# Recognition of CheD by a helical minibinder

The target is the probable chemoreceptor glutamine deamidase CheD from unclassified Rhodobacterales.

Target sequence: MKTTPVIYITQGQCQISLDPDTEISTILGSCVAACLWDVEARVGGMNHFLLPFGAKAGVGGSLRYGVHSMETLINGLLGKGATRRNLRAKLFGGATMSANLGNIGSDNAKFAQEYLANEDIICVAADLEGPYARRVLFRPTTGHARVMTVRMTDVGVPIDIDAVLPEHRTNDCVLF

Starting binder sequence: QISEKDLKLFAILLKKKFKNDKGDDEFEDDDDEFFLKFVKSFASQFDDKTVLSFIRDLIRRVQ

Folding the sequences together gives this model.
């Protein structure tokens, strides 16, 4: 019996597939994955990027890096037969914690949402920000995604946790 | 200071937390290198004390 191939990507990588048996997987902290697909052409892909932060960003560096990552994915899809107006997107990641050395996760999430809006690409689902490490499995030919989360907290005493906190998802698989 | 051993432990613990009752066969042997790459990049965004607290919290929650 053949197993379904899973292609793993890490930061800076982009993967596209027309194979209906393939899933693309990544793990996200502050980084964002954009999952794009064209249901009529049955082709999709995923990127995984992190905007440079602080002095490492340089003049215009963060924007250029994020735009390059998105263009690589979109142009790759168009080269495989996708039509721009048929593209749909799902966004995941952008973990945000008070202990971060900056607003890295929220900046990544904001960039990705604004990019898709400016490019008129419909974002049909998102699971962004919050103190979560995420694993995403994305099926490029259908656009189906599964997201598993691990809450990342430092060792600390909650100030008033019993009074106000709703139940939060932990280690759950969420279909999007 | 965060050692290579600490990062490997972080990766092992994080991988274990992502498994579910149905998903043990979703992870292949080469996933260990994949998780190690992730934790190295992730940990670079925090000071060493914070990374150690993440590891200690995962230890408590796994056991």
């Amino acid at each position: 019996m053949k197993t379904t191939p899973v292609i793993y990507i890490t930061q800076g990588q982009c993967q596209i597939s027309l194979d209906p048996d393939t899933e693309i997987s990544t793990i996200l902290g502050s980084c964002v994955a954009a999952c794009l697909w064209d249901v009529e052409a049955r082709v999709g892909g995923m990127n995984h990027f992190l905007l440079p932060f602080g002095a490492k960003a340089g003049v215009g560096g963060s924007l250029r890096y994020g735009v390059h990552s998105m263009e690589t994915l979109i142009n790759g899809l168009l080269g495989k037969g996708a039509t721009r107006r048929n593209l749909r997107a799902k966004l995941f990641g952008g973990a945000t914690m008070s202990a971060n050395l900056g607003n890295i996760g929220s900046d990544n999430a904001k960039f990705a949402q604004e990019y898709l809006a400016n490019e008129d690409i419909i974002c049909v689902a998102a699971d962004l920000e919050g103190p979560y490490a995420r694993r995403v499995l994305f099926r490029p030919t259908t656009g189906h995604a599964r997201v598993m989360t691990v809450r990342m907290t430092d060792v600390g005493v909650p100030i008033d946790i019993d009074a106000v906190l709703p139940e939060h998802r932990t280690n759950d698989c969420v279909l999007f | 200071q965060i050692s290579e051993k600490d990062l490997k432990l972080f990766a092992i613990l994080l991988k274990k937390k992502f498994k579910n009752d149905k998903g043990d066969d979703e992870f292949e042997d080469d996933d260990d290198e994949f998780f190690l790459k992730f934790v190295k990049s992730f940990a670079s965004q925090f000071d060493d004390k914070t990374v150690l607290s993440f590891i200690r919290d995962l230890i408590r929650r796994v056991q």

All structures and mutational effects described here are computed predictions, not experimental measurements.

## Helix 1 and the target's strands

K22F, in helix 1 of the binder, scores above the starting sequence. The lysine has no stable partner, whereas the phenylalanine lies against target strand residues M148 and T149 and reaches N171, D172 and C173. The ring probably helps by covering nonpolar surface that a flexible, charged side chain leaves exposed, although contacts elsewhere change too. This mutant becomes the parent sequence.

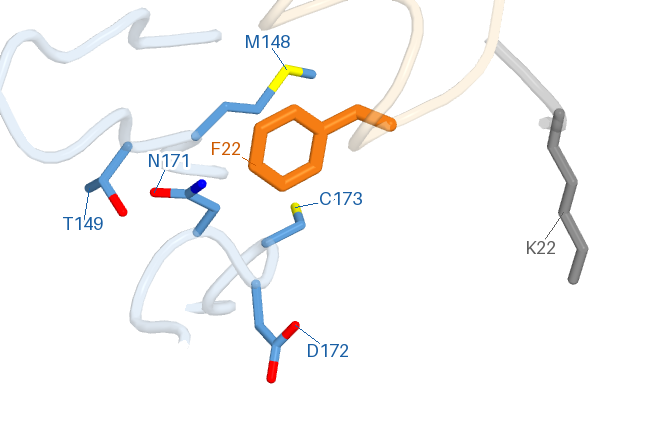
K22F beside target M148, T149 and N171 to C173, with the old binder laid onto the new pose, the old side chain gray, the new one orange and target residues blue. Each close-up shows one of several predicted models, with close polar atoms joined by dashes; the text counts only contacts that most of the models share.

F18L, in the same helix, scores far below the parent sequence. Binder F18 spans two target strands, touching A133 to R135 on one and M148 to V150 on the other. With leucine, the binder cannot be placed reliably, which suggests that the site needs a broad ring as well as hydrophobicity.

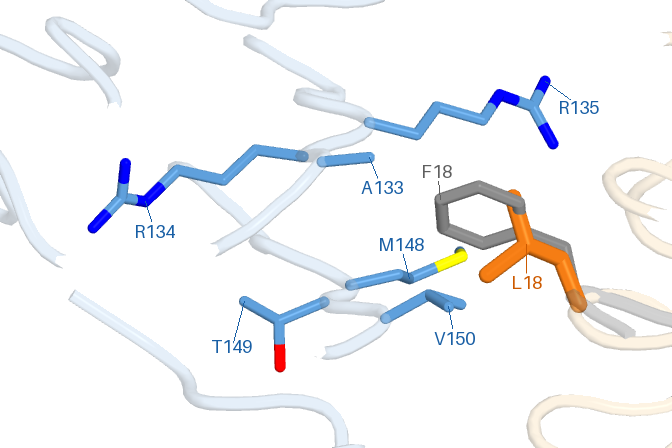
F18L laid onto the parent pose, with target A133 to R135 and M148 to V150.

The same substitution earlier in helix 1, F10L, also scores far below the parent sequence. Binder F10 rests on target M152, and the mutant has no dependable binding mode. Methionine pairs well with aromatic faces, an interaction that leucine presumably cannot replace.

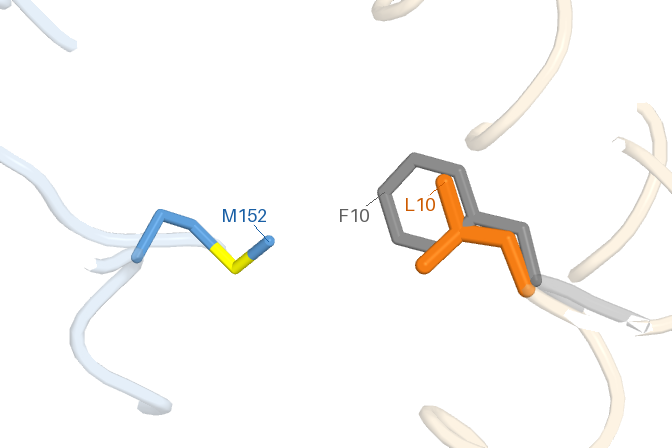
F10L superimposed on the parent pose beside target M152.

With N20R, the binder scores above the parent sequence, and the mutation is carried forward. Neither asparagine nor arginine at this helix 1 position touches the target consistently, so the contacts do not explain the gain.

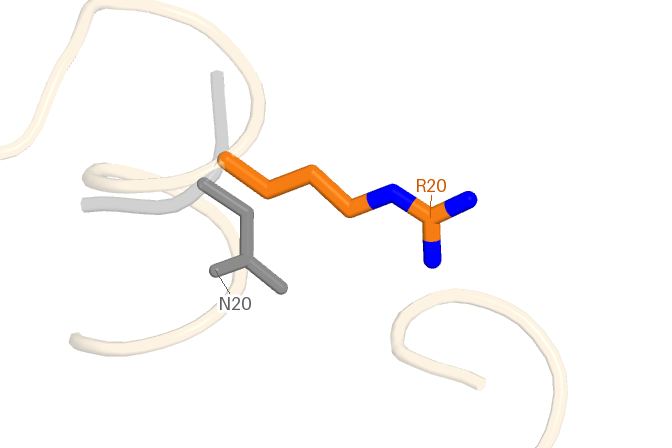
N20R, with no target residue near enough to be drawn.

## Helix 2 and its neighbours

F38L, in helix 2, scores far below the parent sequence. Binder F38 sits against target I27, L28, G29 and A133, while the leucine mutant finds no convincing placement. Glycine and alanine leave the backbone accessible, and a flat ring may cover such a surface better than a shorter, branched side chain.

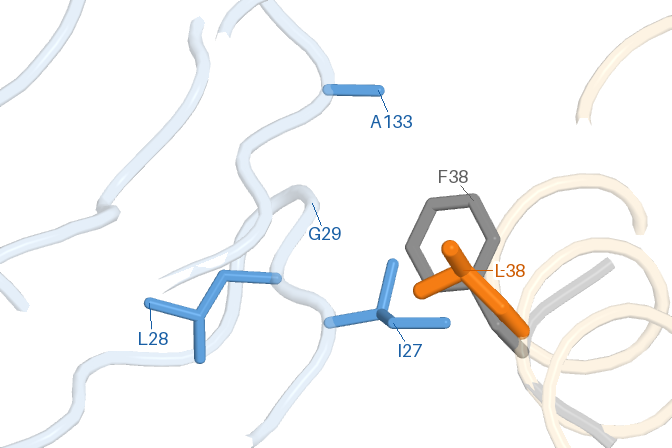
F38L laid onto the parent pose, with target I27, L28, G29 and A133.

The double mutant F18M/F46N scores far below the parent sequence as well. It removes both the binder ring that bridges the target's strands and the one, in the loop after helix 2, that meets target M97, A99 and N100. No reliable complex is predicted. The F18L result makes position 18 a plausible cause, but the two effects cannot be separated.

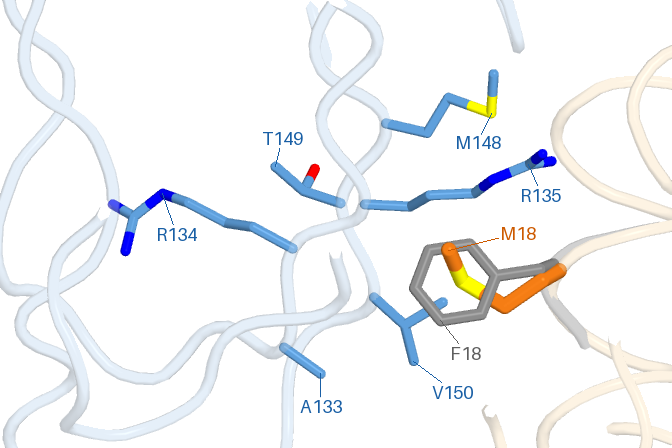
F18M overlaid on the parent pose, facing target A133 to R135 and M148 to V150.

Together, D31E and F34I in helix 2 score above the parent sequence, and both are kept. Binder D31 hydrogen-bonds to target Y8; the longer glutamate gives up that bond but stays against the ring and forms a salt bridge with target R135. At position 34, isoleucine retains the contact with target Y8 and exchanges T10 for I27. Binder S41 also gains a hydrogen bond to target Q11, while binder F18 and F27 lose touch with target R134 and M148, respectively. The benefit may come from the charge pair, the repacking or both.

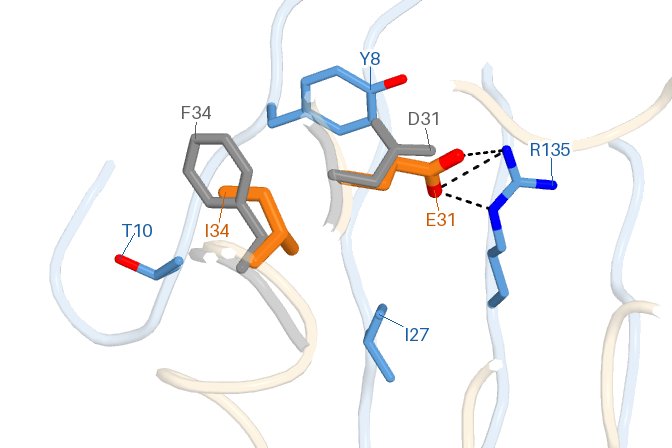
D31E and F34I among target Y8, T10, I27 and R135.

Next door, D30F scores far below the new parent sequence. The aspartate only grazes target Y8, and the phenylalanine makes fuller contact with it, but the binder shifts and its F54 leaves target M97. The local gain apparently does not make up for disturbing the overall fit.

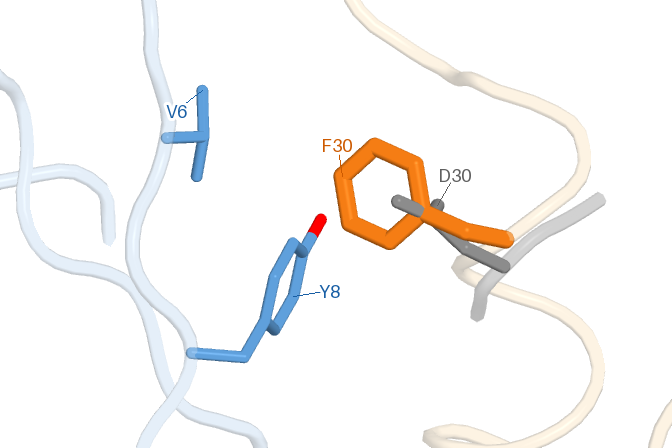
D30F near target V6 and Y8.

K37Y, further along helix 2, likewise scores far below the parent sequence. The lysine lies against target T10, whereas the tyrosine mutant cannot be positioned with confidence. A rigid, bulky ring may not fit where a flexible chain does.

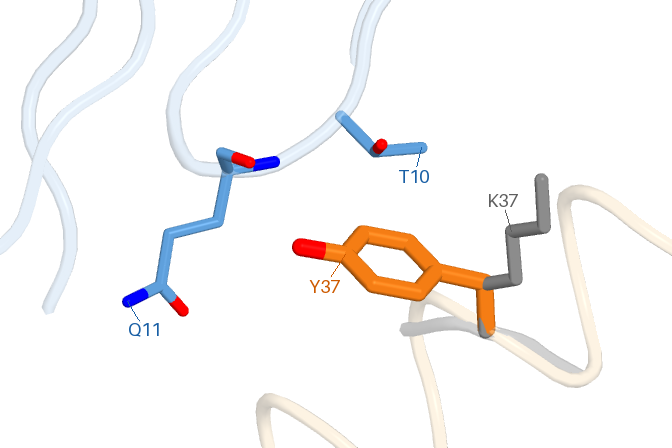
K37Y laid onto the parent pose beside target T10 and Q11.

Combining L14F in helix 1 with F38V gives a mutant that scores far below the parent sequence. Binder L14 normally touches target V150 and M152, and F38 covers target I27 to G29 and A133; the mutant has no well-defined pose. Loss of the F38 ring could suffice, as F38L suggests, so the effect of enlarging L14 remains unknown.

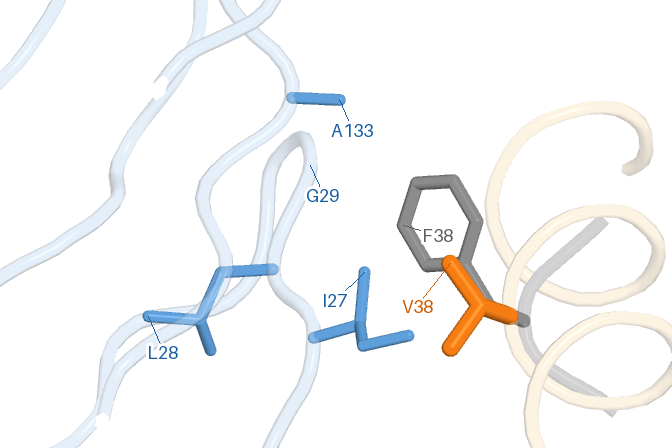
F38V superimposed on the parent pose, with target I27, L28, G29 and A133.

## Helices 1 and 3 at the target's M152 loop

F10Y scores below the parent sequence. Tyrosine keeps the aromatic ring but only brushes target M152. Binder F54 loses target M152 and D154, while binder F38 picks up M152 and binder D57 gains hydrogen bonds to target T153 and the D154 backbone. The added hydroxyl seems to unsettle the packing around the methionine, at a cost that the new hydrogen bonds do not repay.

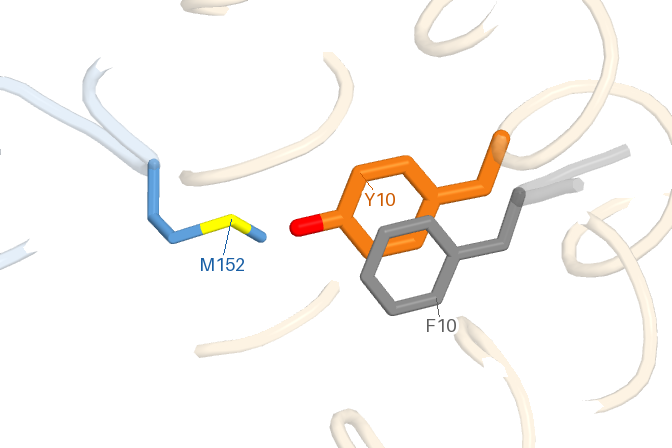
F10Y beside target M152.

S53A, in helix 3, scores about level with the parent sequence and is not adopted. The serine rests against target D154, which alanine scarcely reaches, and binder F54 loses contact with target M97. Neither that contact nor the serine hydroxyl appears essential.

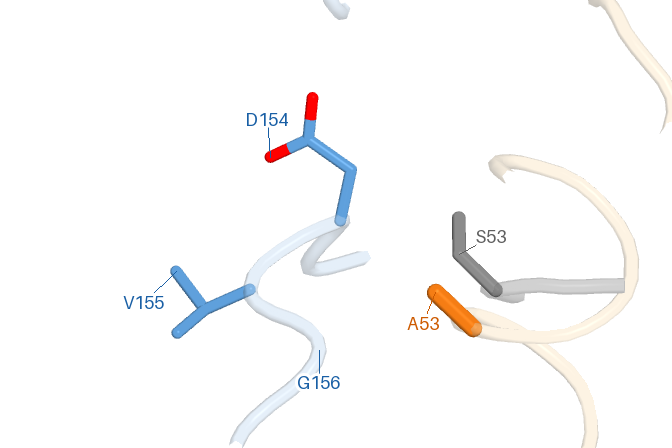
S53A near target D154, V155 and G156.

At the adjacent position, F54I scores below the parent sequence. Binder F54 extends across target M97, M152, T153 and D154, but isoleucine retains only T153, and binder D57 loses its own contact with that threonine. The smaller side chain probably lacks the reach to cover this loop surface.

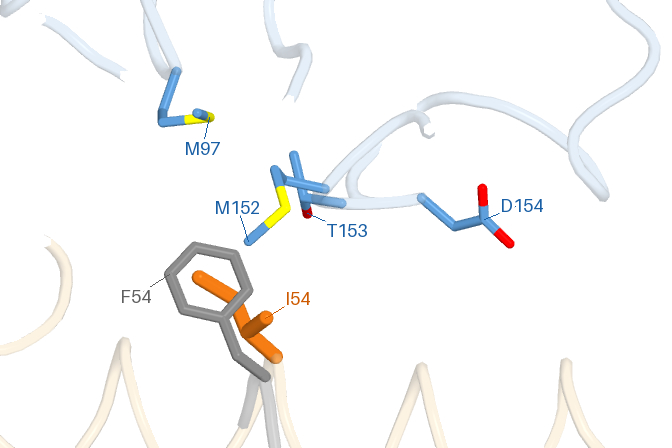
F54I with target M97, M152, T153 and D154.

F10M, paired with S41V in helix 2, scores far below the parent sequence. The new methionine makes only marginal contact with target M152, and valine cannot form the serine's hydrogen bond to target Q11. Binder D57 also leaves target T153 for D154, bringing negative charges together. Any of these changes could contribute, and neither mutation is tested alone.

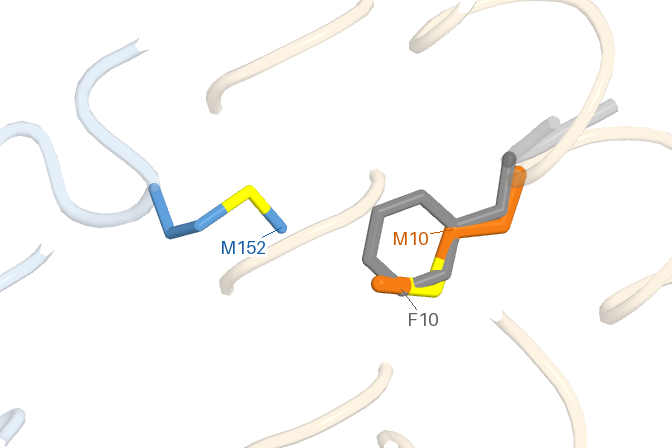
F10M beside target M152.

S53N scores roughly the same as the parent sequence, which keeps its serine. Asparagine trades the contact with target D154 for V155 and G156. As with alanine, the position seems tolerant of modest changes in size and polarity.

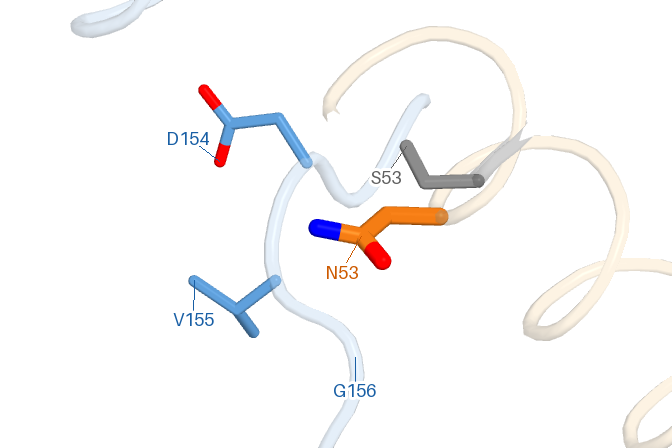
S53N alongside target D154, V155 and G156.

The F54E mutant scores far below the parent sequence. Glutamate abandons the ring's contacts with target M97 and M152 to D154, and merely skims target S98. The binder shifts, bringing its F10 and L14 onto target V155, while L14 loses target V150 and F18 loses target T149. A carboxylate is probably ill suited to a site lined by methionines and an aspartate, which would explain why it fares worse than isoleucine.

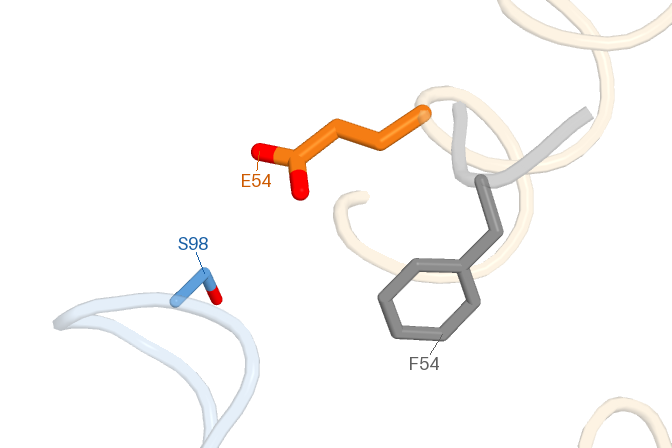
F54E near target S98, with the old binder laid onto the new pose.

## The interface as a whole

The best design carries N20R, K22F, D31E and F34I. It scores far above the starting sequence, and its interface is predicted with confidence.

Final binder sequence: QISEKDLKLFAILLKKKFKRDFGDDEFEDDEDEIFLKFVKSFASQFDDKTVLSFIRDLIRRVQ

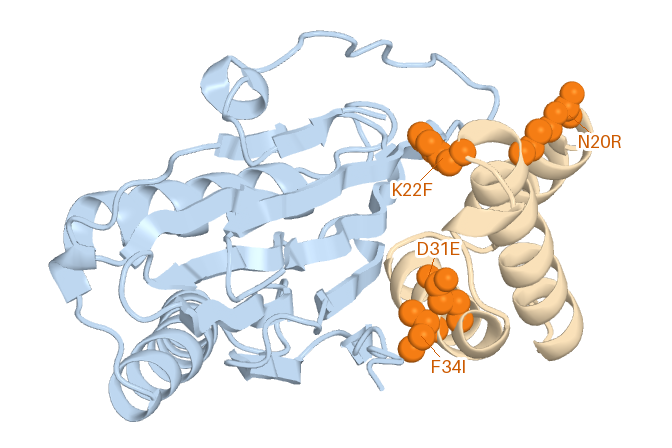
The final complex, with the target pale blue, the binder pale orange and side chains that differ from the start as orange spheres.

The predictions favor a binder that presents phenylalanines to CheD from all three helices. Binder F18 bridges the target strands bearing A133 and V150, F22 extends the coverage over target M148 and T149, F38 lies on target I27 to G29, and F10 and F54 meet target M152. Around this core, the favored design pairs E31, which reaches target R135, with I34, which touches target Y8 and I27. It also keeps a flexible K37 against target T10 and S41 within hydrogen-bonding reach of target Q11. Arginine is preferred to asparagine at binder position 20 for no evident structural reason, while position 53 accepts serine, alanine or asparagine.

The predictions disfavor aliphatic replacements for the rings at binder positions 10, 18, 38 and 54, a hydroxyl on the ring at 10, a negative charge at 54, and new aromatic bulk at 30 or 37.